The target was a nucleotidyltransferase domain-containing protein from Bacillota.

Target sequence: MYYQSLIDEFSAKCKEVFNSHLTGVYLHGSMAMNCFNAEKSDIDLIIIVENNITNSQKIKFMDDVMKLNEQGPAKGLEFSVVRRKYCHPFVYPTPFELHFSQMHVKQYKHNPIKYIENMKGKDKDLAAHFTMIWIYVNILDTFFESLFSKRIHSRECH

Starting binder sequence: MTEEETKLLTALMVMEFVEKNPPPASGRLLQLLQEYEAENGGRIPTPEQVEAATKRAIEETKGQ

In silico complex, binder last:
Amino acid sequence: MYYQSLIDEFSAKCKEVFNSHLTGVYLHGSMAMNCFNAEKSDIDLIIIVENNITNSQKIKFMDDVMKLNEQGPAKGLEFSVVRRKYCHPFVYPTPFELHFSQMHVKQYKHNPIKYIENMKGKDKDLAAHFTMIWIYVNILDTFFESLFSKRIHSRECH
Amino acid sequence: MTEEETKLLTALMVMEFVEKNPPPASGRLLQLLQEYEAENGGRIPTPEQVEAATKRAIEETKGQ
Repeated sequence: MYYQSLIDEFSAKCKEVFNSHLTGVYLHGSMAMNCFNAEKSDIDLIIIVENNITNSQKIKFMDDVMKLNEQGPAKGLEFSVVRRKYCHPFVYPTPFELHFSQMHVKQYKHNPIKYIENMKGKDKDLAAHFTMIWIYVNILDTFFESLFSKRIHSRECH
Repeated sequence: MTEEETKLLTALMVMEFVEKNPPPASGRLLQLLQEYEAENGGRIPTPEQVEAATKRAIEETKGQ
């Protein structure tokens, strides 16, 4: 499976860069439901970490992901790095450590340091993603397998 | 209704809510679902409880 190898590499890079602070990596959206549509789907990932990540970790991870993104679907990879403490109880808008999507490719390539320094804030769209993960974990858990089996649901985020 | 049918209905209600409502309401719904689980030994809310939570989420997030 082409995208299985990509997802496995992504997970391996998460482990390398975030090491023991990595709490979990979750695939969500159509890939998580095993109903992927190549024309309409990107690969959506949420990475949960225990502590703040350093700018060095952000740069290292972004460089790795930029290479992986070249192997992805036309709509690319999208991810957010979120601290576990904001997952349960869920915090809205949700603070993130890092965010990336296909629309950021040129921005990062142009000035990686500026991208990292400006990539701050709280995300309003993660509410939908975490709510879908809640459904996946509690109700629709017949599909998701492998390195992404660690849970970020309320009882697992703690 | 069976336990499996109840879970499926709950999932569909939540998925529809997320699709049709703005992010503040979706975030509040998730908080309410998590509160229910914490207060009820990890049990999943019934469809009636989900419906009540969705109405509350909309009401509490008006104007955000």

All structures were computer models, and the effects on binding were predicted from them rather than measured.

The first variant carried the binder mutations T10V and G42D, and the predicted verdict was a gain. Position 10, in helix 1, lay against the target's I139 before and after, while loop position 42 had no lasting target contact with either residue. Valine replaces threonine's hydroxyl with a methyl, which plausibly suited a nonpolar isoleucine neighbour, though the two mutations were not tested apart. Both were carried forward in the running best.

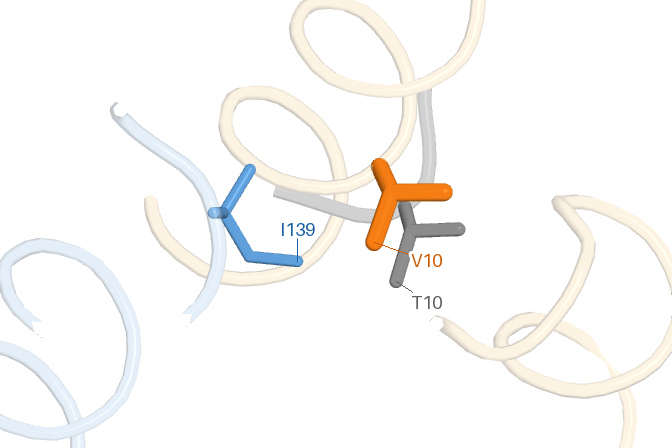
T10V beside the target's I139, with the old side chain in gray, the new one in orange and the target residue in blue. Only one of the repeated predictions is pictured each time, with dashes for its possible hydrogen bonds; a bond that most other predictions lack is treated as absent in the text.

Relative to the running best, E37I with P45N made the predicted interaction much weaker. The binder's E37, in helix 2, had both rested against and hydrogen-bonded to the target's W134, which the binder's loop residue P45 also touched. The variant could not be placed reliably on the target, so its contacts were unknown. Isoleucine's side chain cannot accept a hydrogen bond and asparagine lacks proline's nonpolar ring, so either mutation could have loosened the hold on that tryptophan.

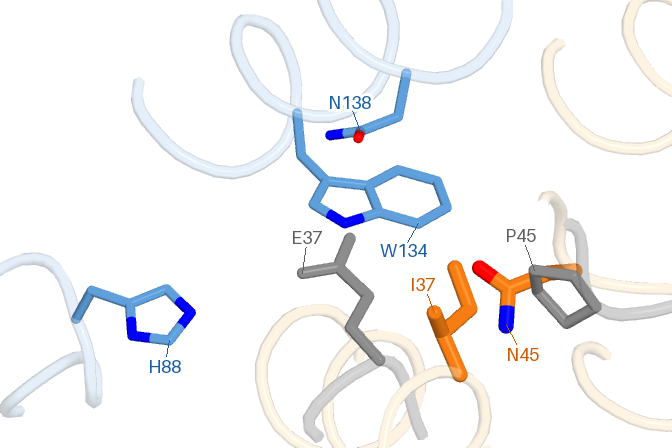
E37I and P45N, laid onto the earlier design's pose, near the target's H88, W134 and N138.

Between the running best and the V10A, E37G variant, the better predicted binder was by far the running best. No dependable bound arrangement emerged. Alanine offered less surface to the target's I139, and glycine removed the side chain that had bonded to the target's W134. Glycine also tends to destabilize helices, which may have added a cost within the binder itself.

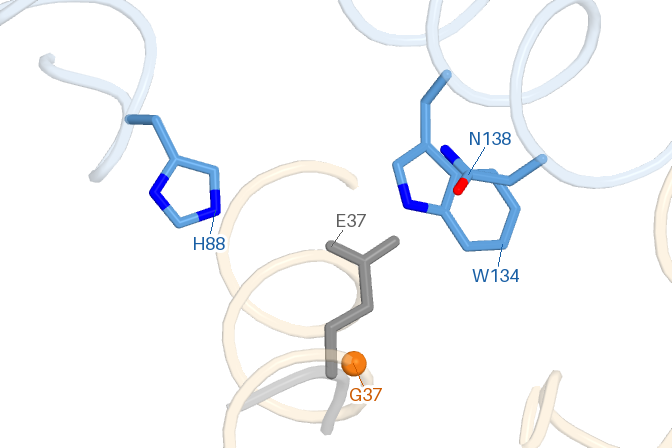
E37G, laid onto the earlier design's pose, with the target's H88, W134 and N138.

There was reason to expect that Q34H with E37Y made binding much weaker. The binder's Q34, in helix 2, had hydrogen-bonded to the target backbone at C87 and F90 and leaned against H88. The variant's position on the target was uncertain. Backbone groups have little freedom to follow a new partner, so a rigid histidine may have missed them, and tyrosine may have been too bulky to replace glutamate beside the target's W134.

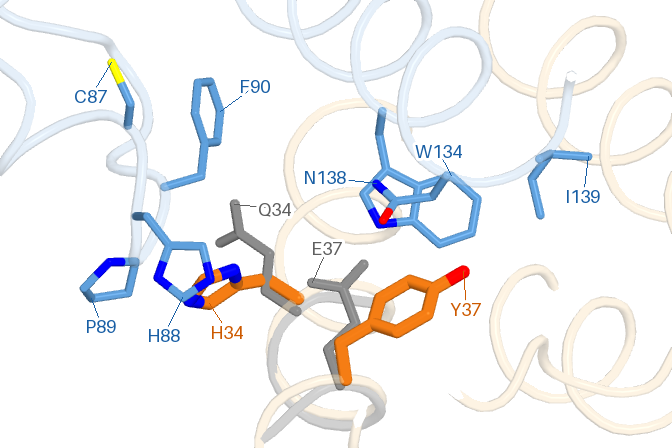
Q34H and E37Y, laid onto the earlier design's pose, among target residues including C87, H88, F90 and W134.

With V14T and E37Q, predicted binding weakened sharply. In helix 1, the binder's T14 still met the target's I135, but brought a hydroxyl to a hydrophobic contact. The binder's Q37 kept the hydrogen bond to the target's W134 and added one to N138, yet no longer lay against the tryptophan. Both mutations roughly preserved shape, suggesting that polarity at 14, charge at 37, or both mattered.

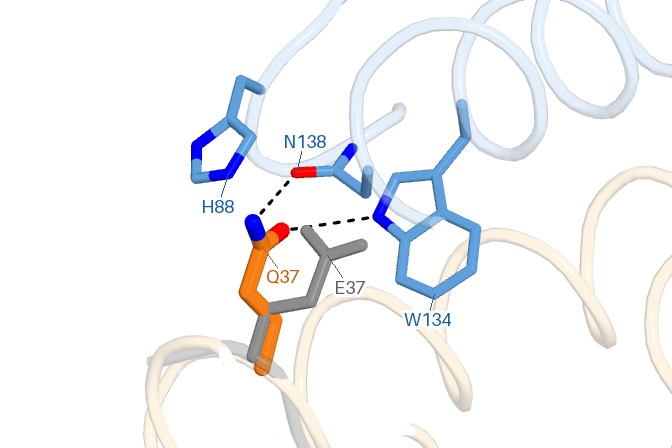
E37Q with the target's H88, W134 and N138.

M15Q and L33Y were predicted to make the design bind much worse. The binder's M15, in helix 1, had spanned the target's M132 and I135, whereas the more polar glutamine reached only M132. In helix 2, Y33 touched the target's W134 as leucine had, but the binder's E37 lost both its hydrogen bond and its packing there. The larger ring may have displaced this neighbour one helical turn away.

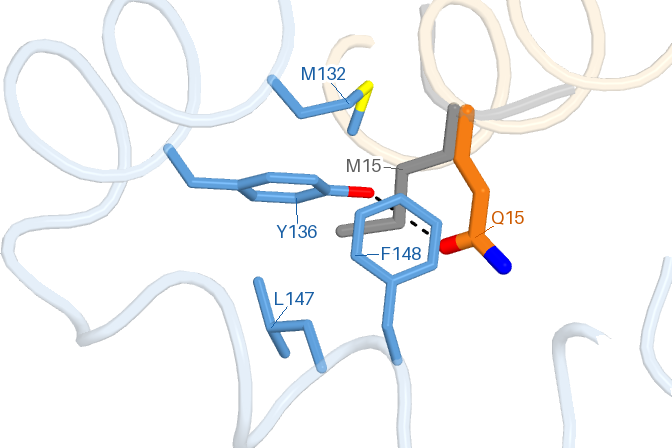
M15Q, with the old binder laid onto the new pose, near the target's M132, Y136, L147 and F148.

For L9E with T54F, the computed verdict was neutral. Neither binder position, 9 in helix 1 or 54 in helix 3, engaged the target consistently before or after. That probably explained why such large changes in chemistry made so little difference. The mutations were not kept.

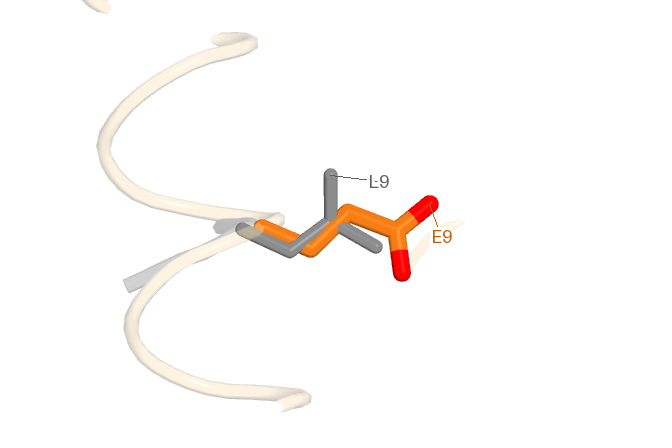
L9E, with no target residue close enough to be drawn.

Compared with the running best, V18A and E37A gave a far weaker modelled interaction. The binder's V18, in helix 1, had sat against the target's A128 and T131. The variant found no trustworthy placement, so the explanation remained an inference: trimming both side chains to a methyl may have withdrawn support from helix 1 at that patch and from helix 2 at the target's W134.

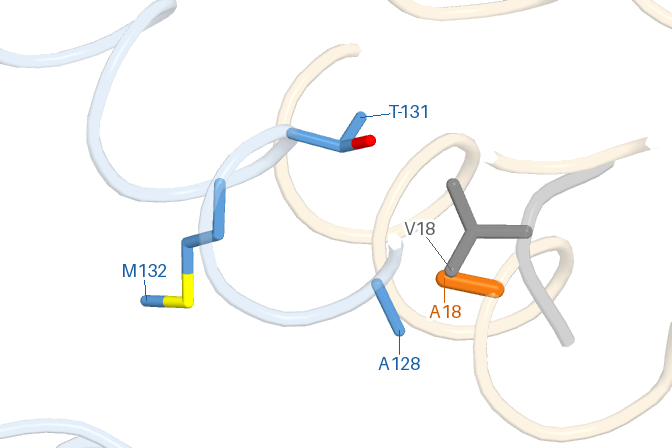
V18A with the target's A128, T131 and M132.

Of the running best and the A11N, P23N variant, the predictions strongly preferred the running best. In helix 1, the binder's A11 had touched the target's I139 and L140; asparagine touched I135 and L140, and the binder's M15 lost I135. In helix 2, P23 had rested against the target's Y92 and K124. Asparagine there kept Y92 and hydrogen-bonded to D125 and the K124 backbone. Polar groups must shed water to enter an interface, and the new bonds may not have repaid that cost or the loss of proline's rigidity.

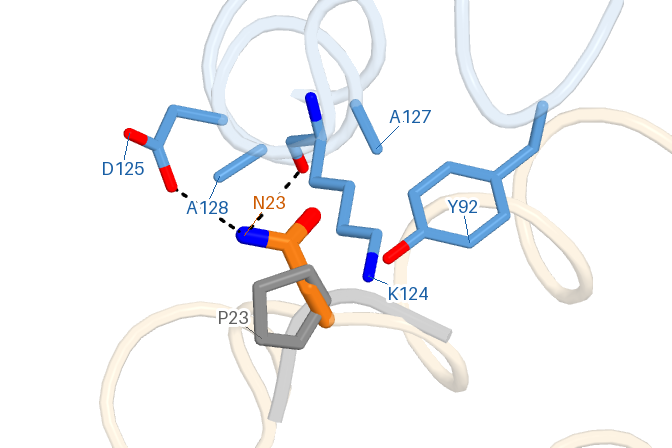
P23N among the target's Y92, K124, D125, A127 and A128.

A11F with Q31I was expected to weaken binding greatly. The binder's F11 reached the target's M132, I135, Y136 and L140 but left I139. Elsewhere in the binder, V18 gained contact with M132, while M15 came away from I135 and E37 stopped lying against W134. In helix 2, I31 still touched the target's F90 but could not form glutamine's hydrogen bond to its backbone. Crowding at 11, the missing bond at 31, or both could have outweighed the added hydrophobic surface.

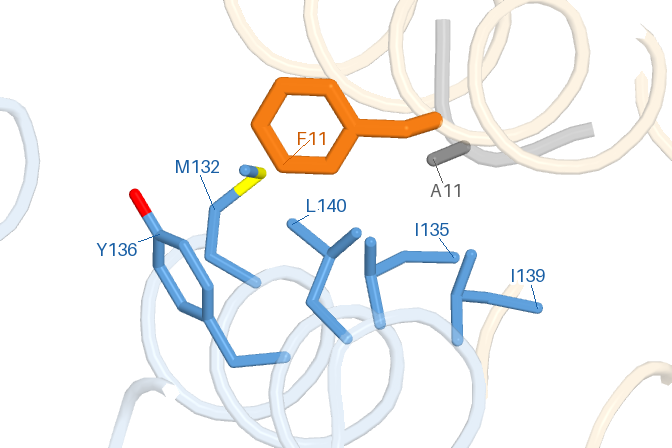
A11F with the target's M132, I135, Y136, I139 and L140.

With V14H and L33V, modelled binding fell steeply. The binder's H14 kept the target's I135 and also reached W134, which the shorter V33 still touched. However, the binder's S26 lost its contact with the target's A127 and its backbone hydrogen bond to T131, and the binder's L30 also parted from T131. Fitting a larger, polar ring beside a shortened side chain may have shifted how helix 2 sat.

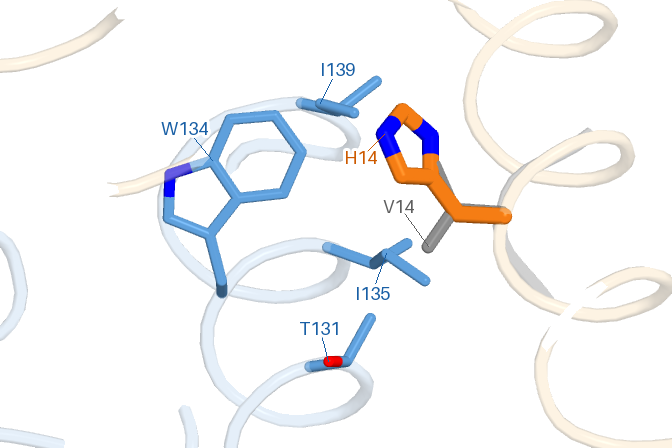
V14H with the target's T131, W134, I135 and I139.

The prediction for S26L with L33W was a much poorer binder. At position 26, early in helix 2, leucine touched the target's A128 as well as A127, but the backbone hydrogen bond to T131 disappeared. The binder's W33, despite its size, made no persistent target contact. The binder's L30 and E37 also lost their packing against the target's T131 and W134, respectively, suggesting that the added bulk kept helix 2 from settling closely.

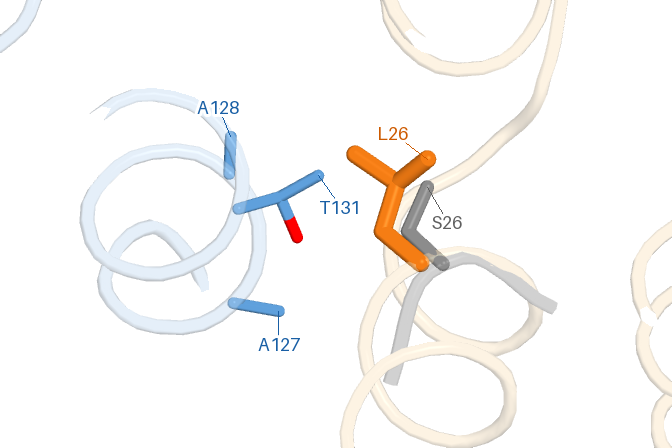
S26L with the target's A127, A128 and T131.

K7I and S26Y came next, and the predicted verdict was a large loss. In helix 1, the binder's K7 had only grazed the target's I139, and isoleucine made fuller contact. The binder's Y26 met the target's A127 and A128 without the backbone bond to T131, while E37 gained a hydrogen bond to the target's N138. These contacts did not readily explain the loss, although tyrosine may have been too large for its site.

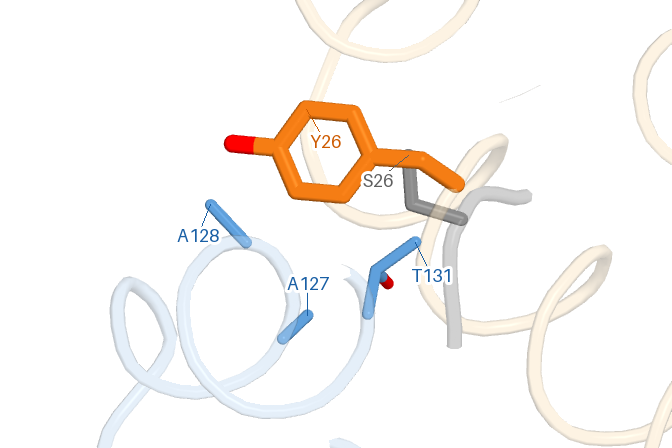
S26Y with the target's A127, A128 and T131.

Relative to the running best, K7W and V18W made the computed interaction far weaker. The binder's W7 spread across the target's W134, I135, N138 and I139, while W18 kept the target's A128 but lost T131. The target's I135 gained the binder's A11 as a partner and lost M15, and the binder's S26 let go of both A127 and T131. The two large rings appeared to make room for themselves at the expense of the existing fit.

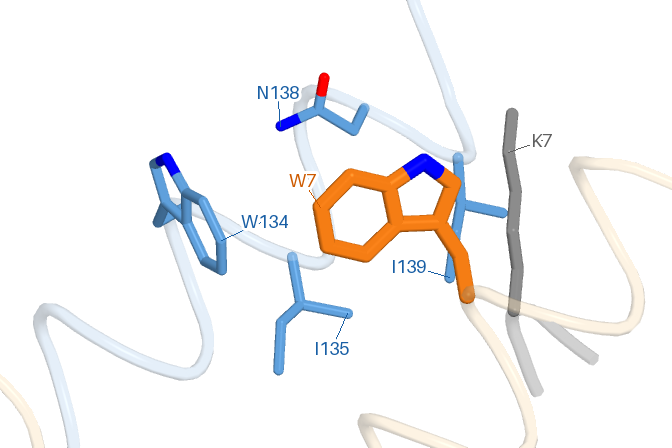
K7W, with the old binder laid onto the new pose, beside the target's W134, I135, N138 and I139.

Between the running best and the S26T, E35A variant, the better predicted binder was the variant. The binder's T26 stayed against the target's A127, though without the backbone bond to T131, and E37 gained a hydrogen bond to the target's N138. Position 35, in helix 2, had no regular target contact either way. Threonine's extra methyl may have fitted where larger groups did not, and alanine may have steadied the helix. The contacts alone did not settle it, since the S26Y variant had made the same exchange of hydrogen bonds. Both mutations joined T10V and G42D in the running best.

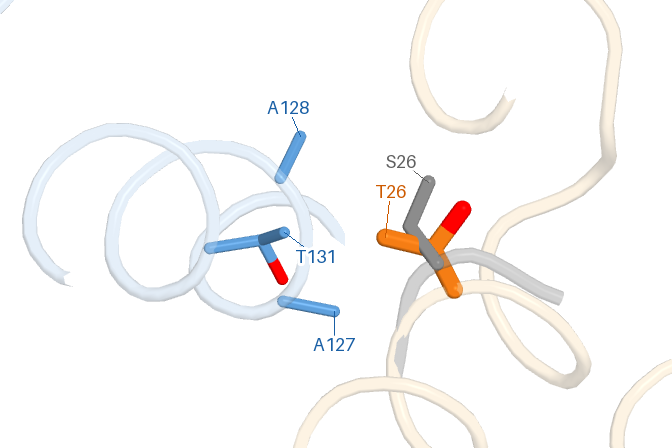
S26T with the target's A127, A128 and T131.

There were grounds to expect much weaker binding from P23V with E37L. The binder's V23 preserved proline's contacts with the target's Y92 and K124. The binder's L37 lay against the target's W134 and N138 but lost glutamate's hydrogen bonds to both. Nonpolar contact was possibly a poor substitute for those bonds, though losing proline's backbone constraint could also have contributed.

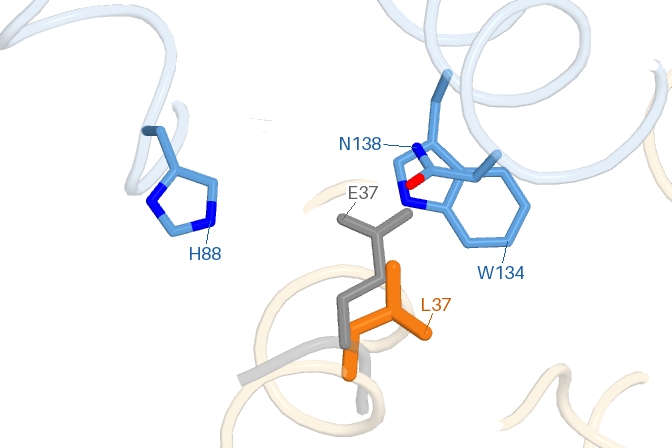
E37L with the target's H88, W134 and N138.

With A11W and T26F, predicted binding weakened greatly. The binder's W11 traded the target's I139 for I135, Y136 and L140. The binder's F26 touched the target's A127 and A128 and recovered the backbone bond to T131. Meanwhile, the binder's M15 lost I135, and V18 lost both A128 and T131. Large rings in place of small residues probably pushed that stretch of helix 1 out of position.

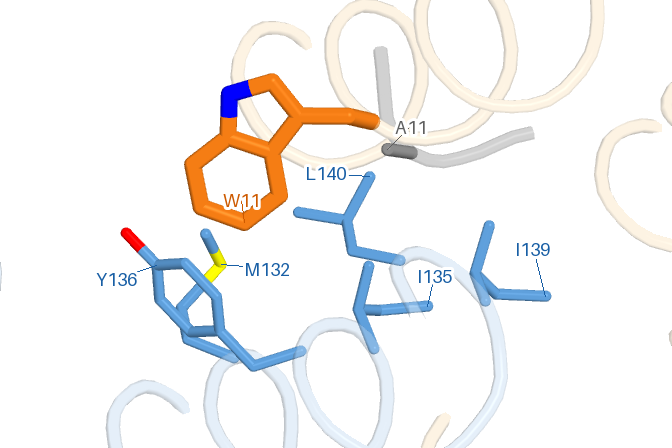
A11W with the target's M132, I135, Y136, I139 and L140.

D42G and I44L were predicted to make the design bind better. Binder position 42 returned to its original glycine, still without a lasting target contact. In the same loop, I44 had touched the target's N138 and I139, and leucine reached W134 as well, while the binder's E37 lost its bond to N138. Leucine branches farther from the backbone than isoleucine and may have fitted this largely nonpolar patch better, although glycine could also have relaxed the loop. Both mutations were kept.

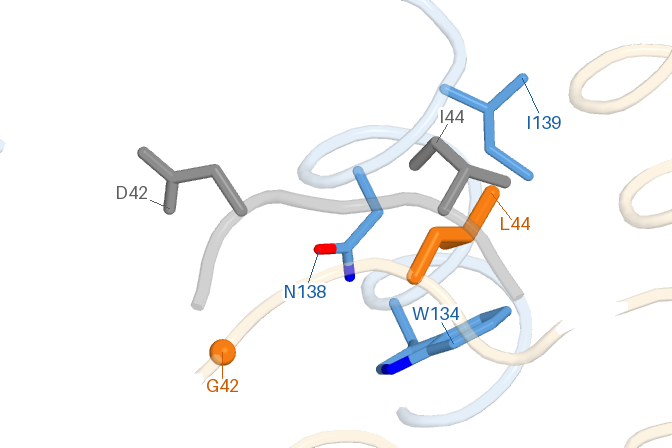
I44L and D42G with the target's W134, N138 and I139.

For V18T with L44G, the computed verdict was a heavy loss. The binder's T18 retained the target's A128 but lost T131. Glycine at 44 gave up all of leucine's target contacts, and the binder's V10 also separated from the target's I139. Making one hydrophobic side chain polar and removing another probably loosened two separate parts of the interface.

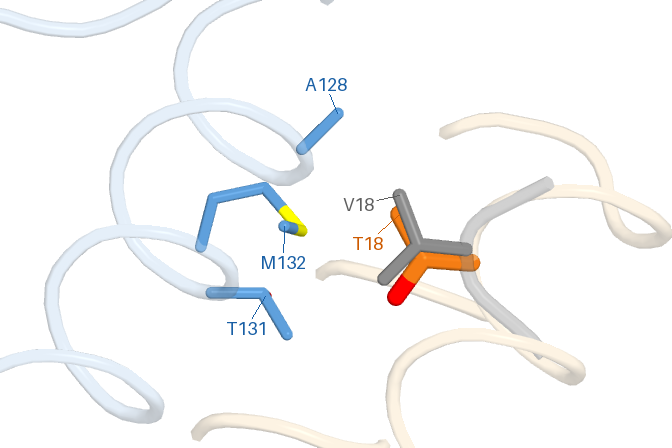
V18T with the target's A128, T131 and M132.

The best design overall was therefore the one produced by D42G and I44L, which differed from the start by T10V, S26T, E35A and I44L. It was predicted to bind far better than the starting design, and its interface was modelled with confidence.

Final binder sequence: MTEEETKLLVALMVMEFVEKNPPPATGRLLQLLQAYEAENGGRLPTPEQVEAATKRAIEETKGQ

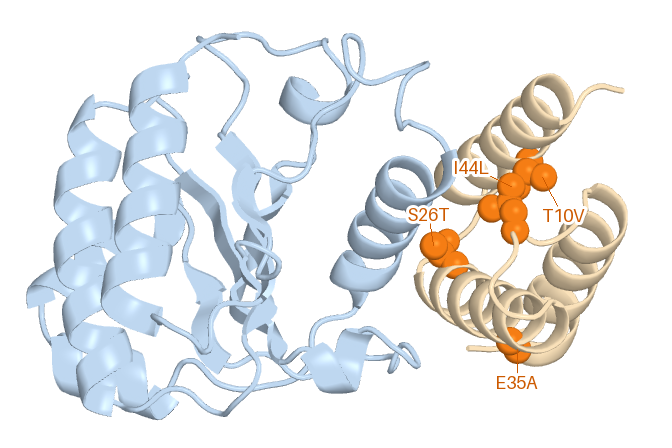
The whole final complex, with the target in pale blue, the binder in pale orange and the side chains that differ from the start as orange spheres.

The predictions favored a binder that covered the target's surface from A127 to I139 with closely fitting, mostly nonpolar side chains. In helix 1, V10 and A11 met the target's I139, V14 and M15 met I135, and V18 met A128 and T131. The target's W134 was surrounded by the binder's V10, L30, L33, E37, L44 and P45. The preferred polar residues were a small threonine at 26, a glutamate at 37 to hydrogen-bond with W134, and glutamines at 31 and 34 to bond with the target backbone around C87 and F90. Prolines at binder positions 23 and 24 covered the target's Y92.

Because mutations came in pairs, the lessons for single positions remained inferences. The predictions disfavored every variant that replaced E37, put a bulky residue at 11 or 26, or put an aromatic ring at 18 or 33. They likewise disfavored variants with polar residues at 11, 14, 15 or 18, or with trimmed side chains at 10, 18, 33 or 44. They favored modest adjustments of shape that preserved neighbouring packing over large side chains that merely touched more of the target.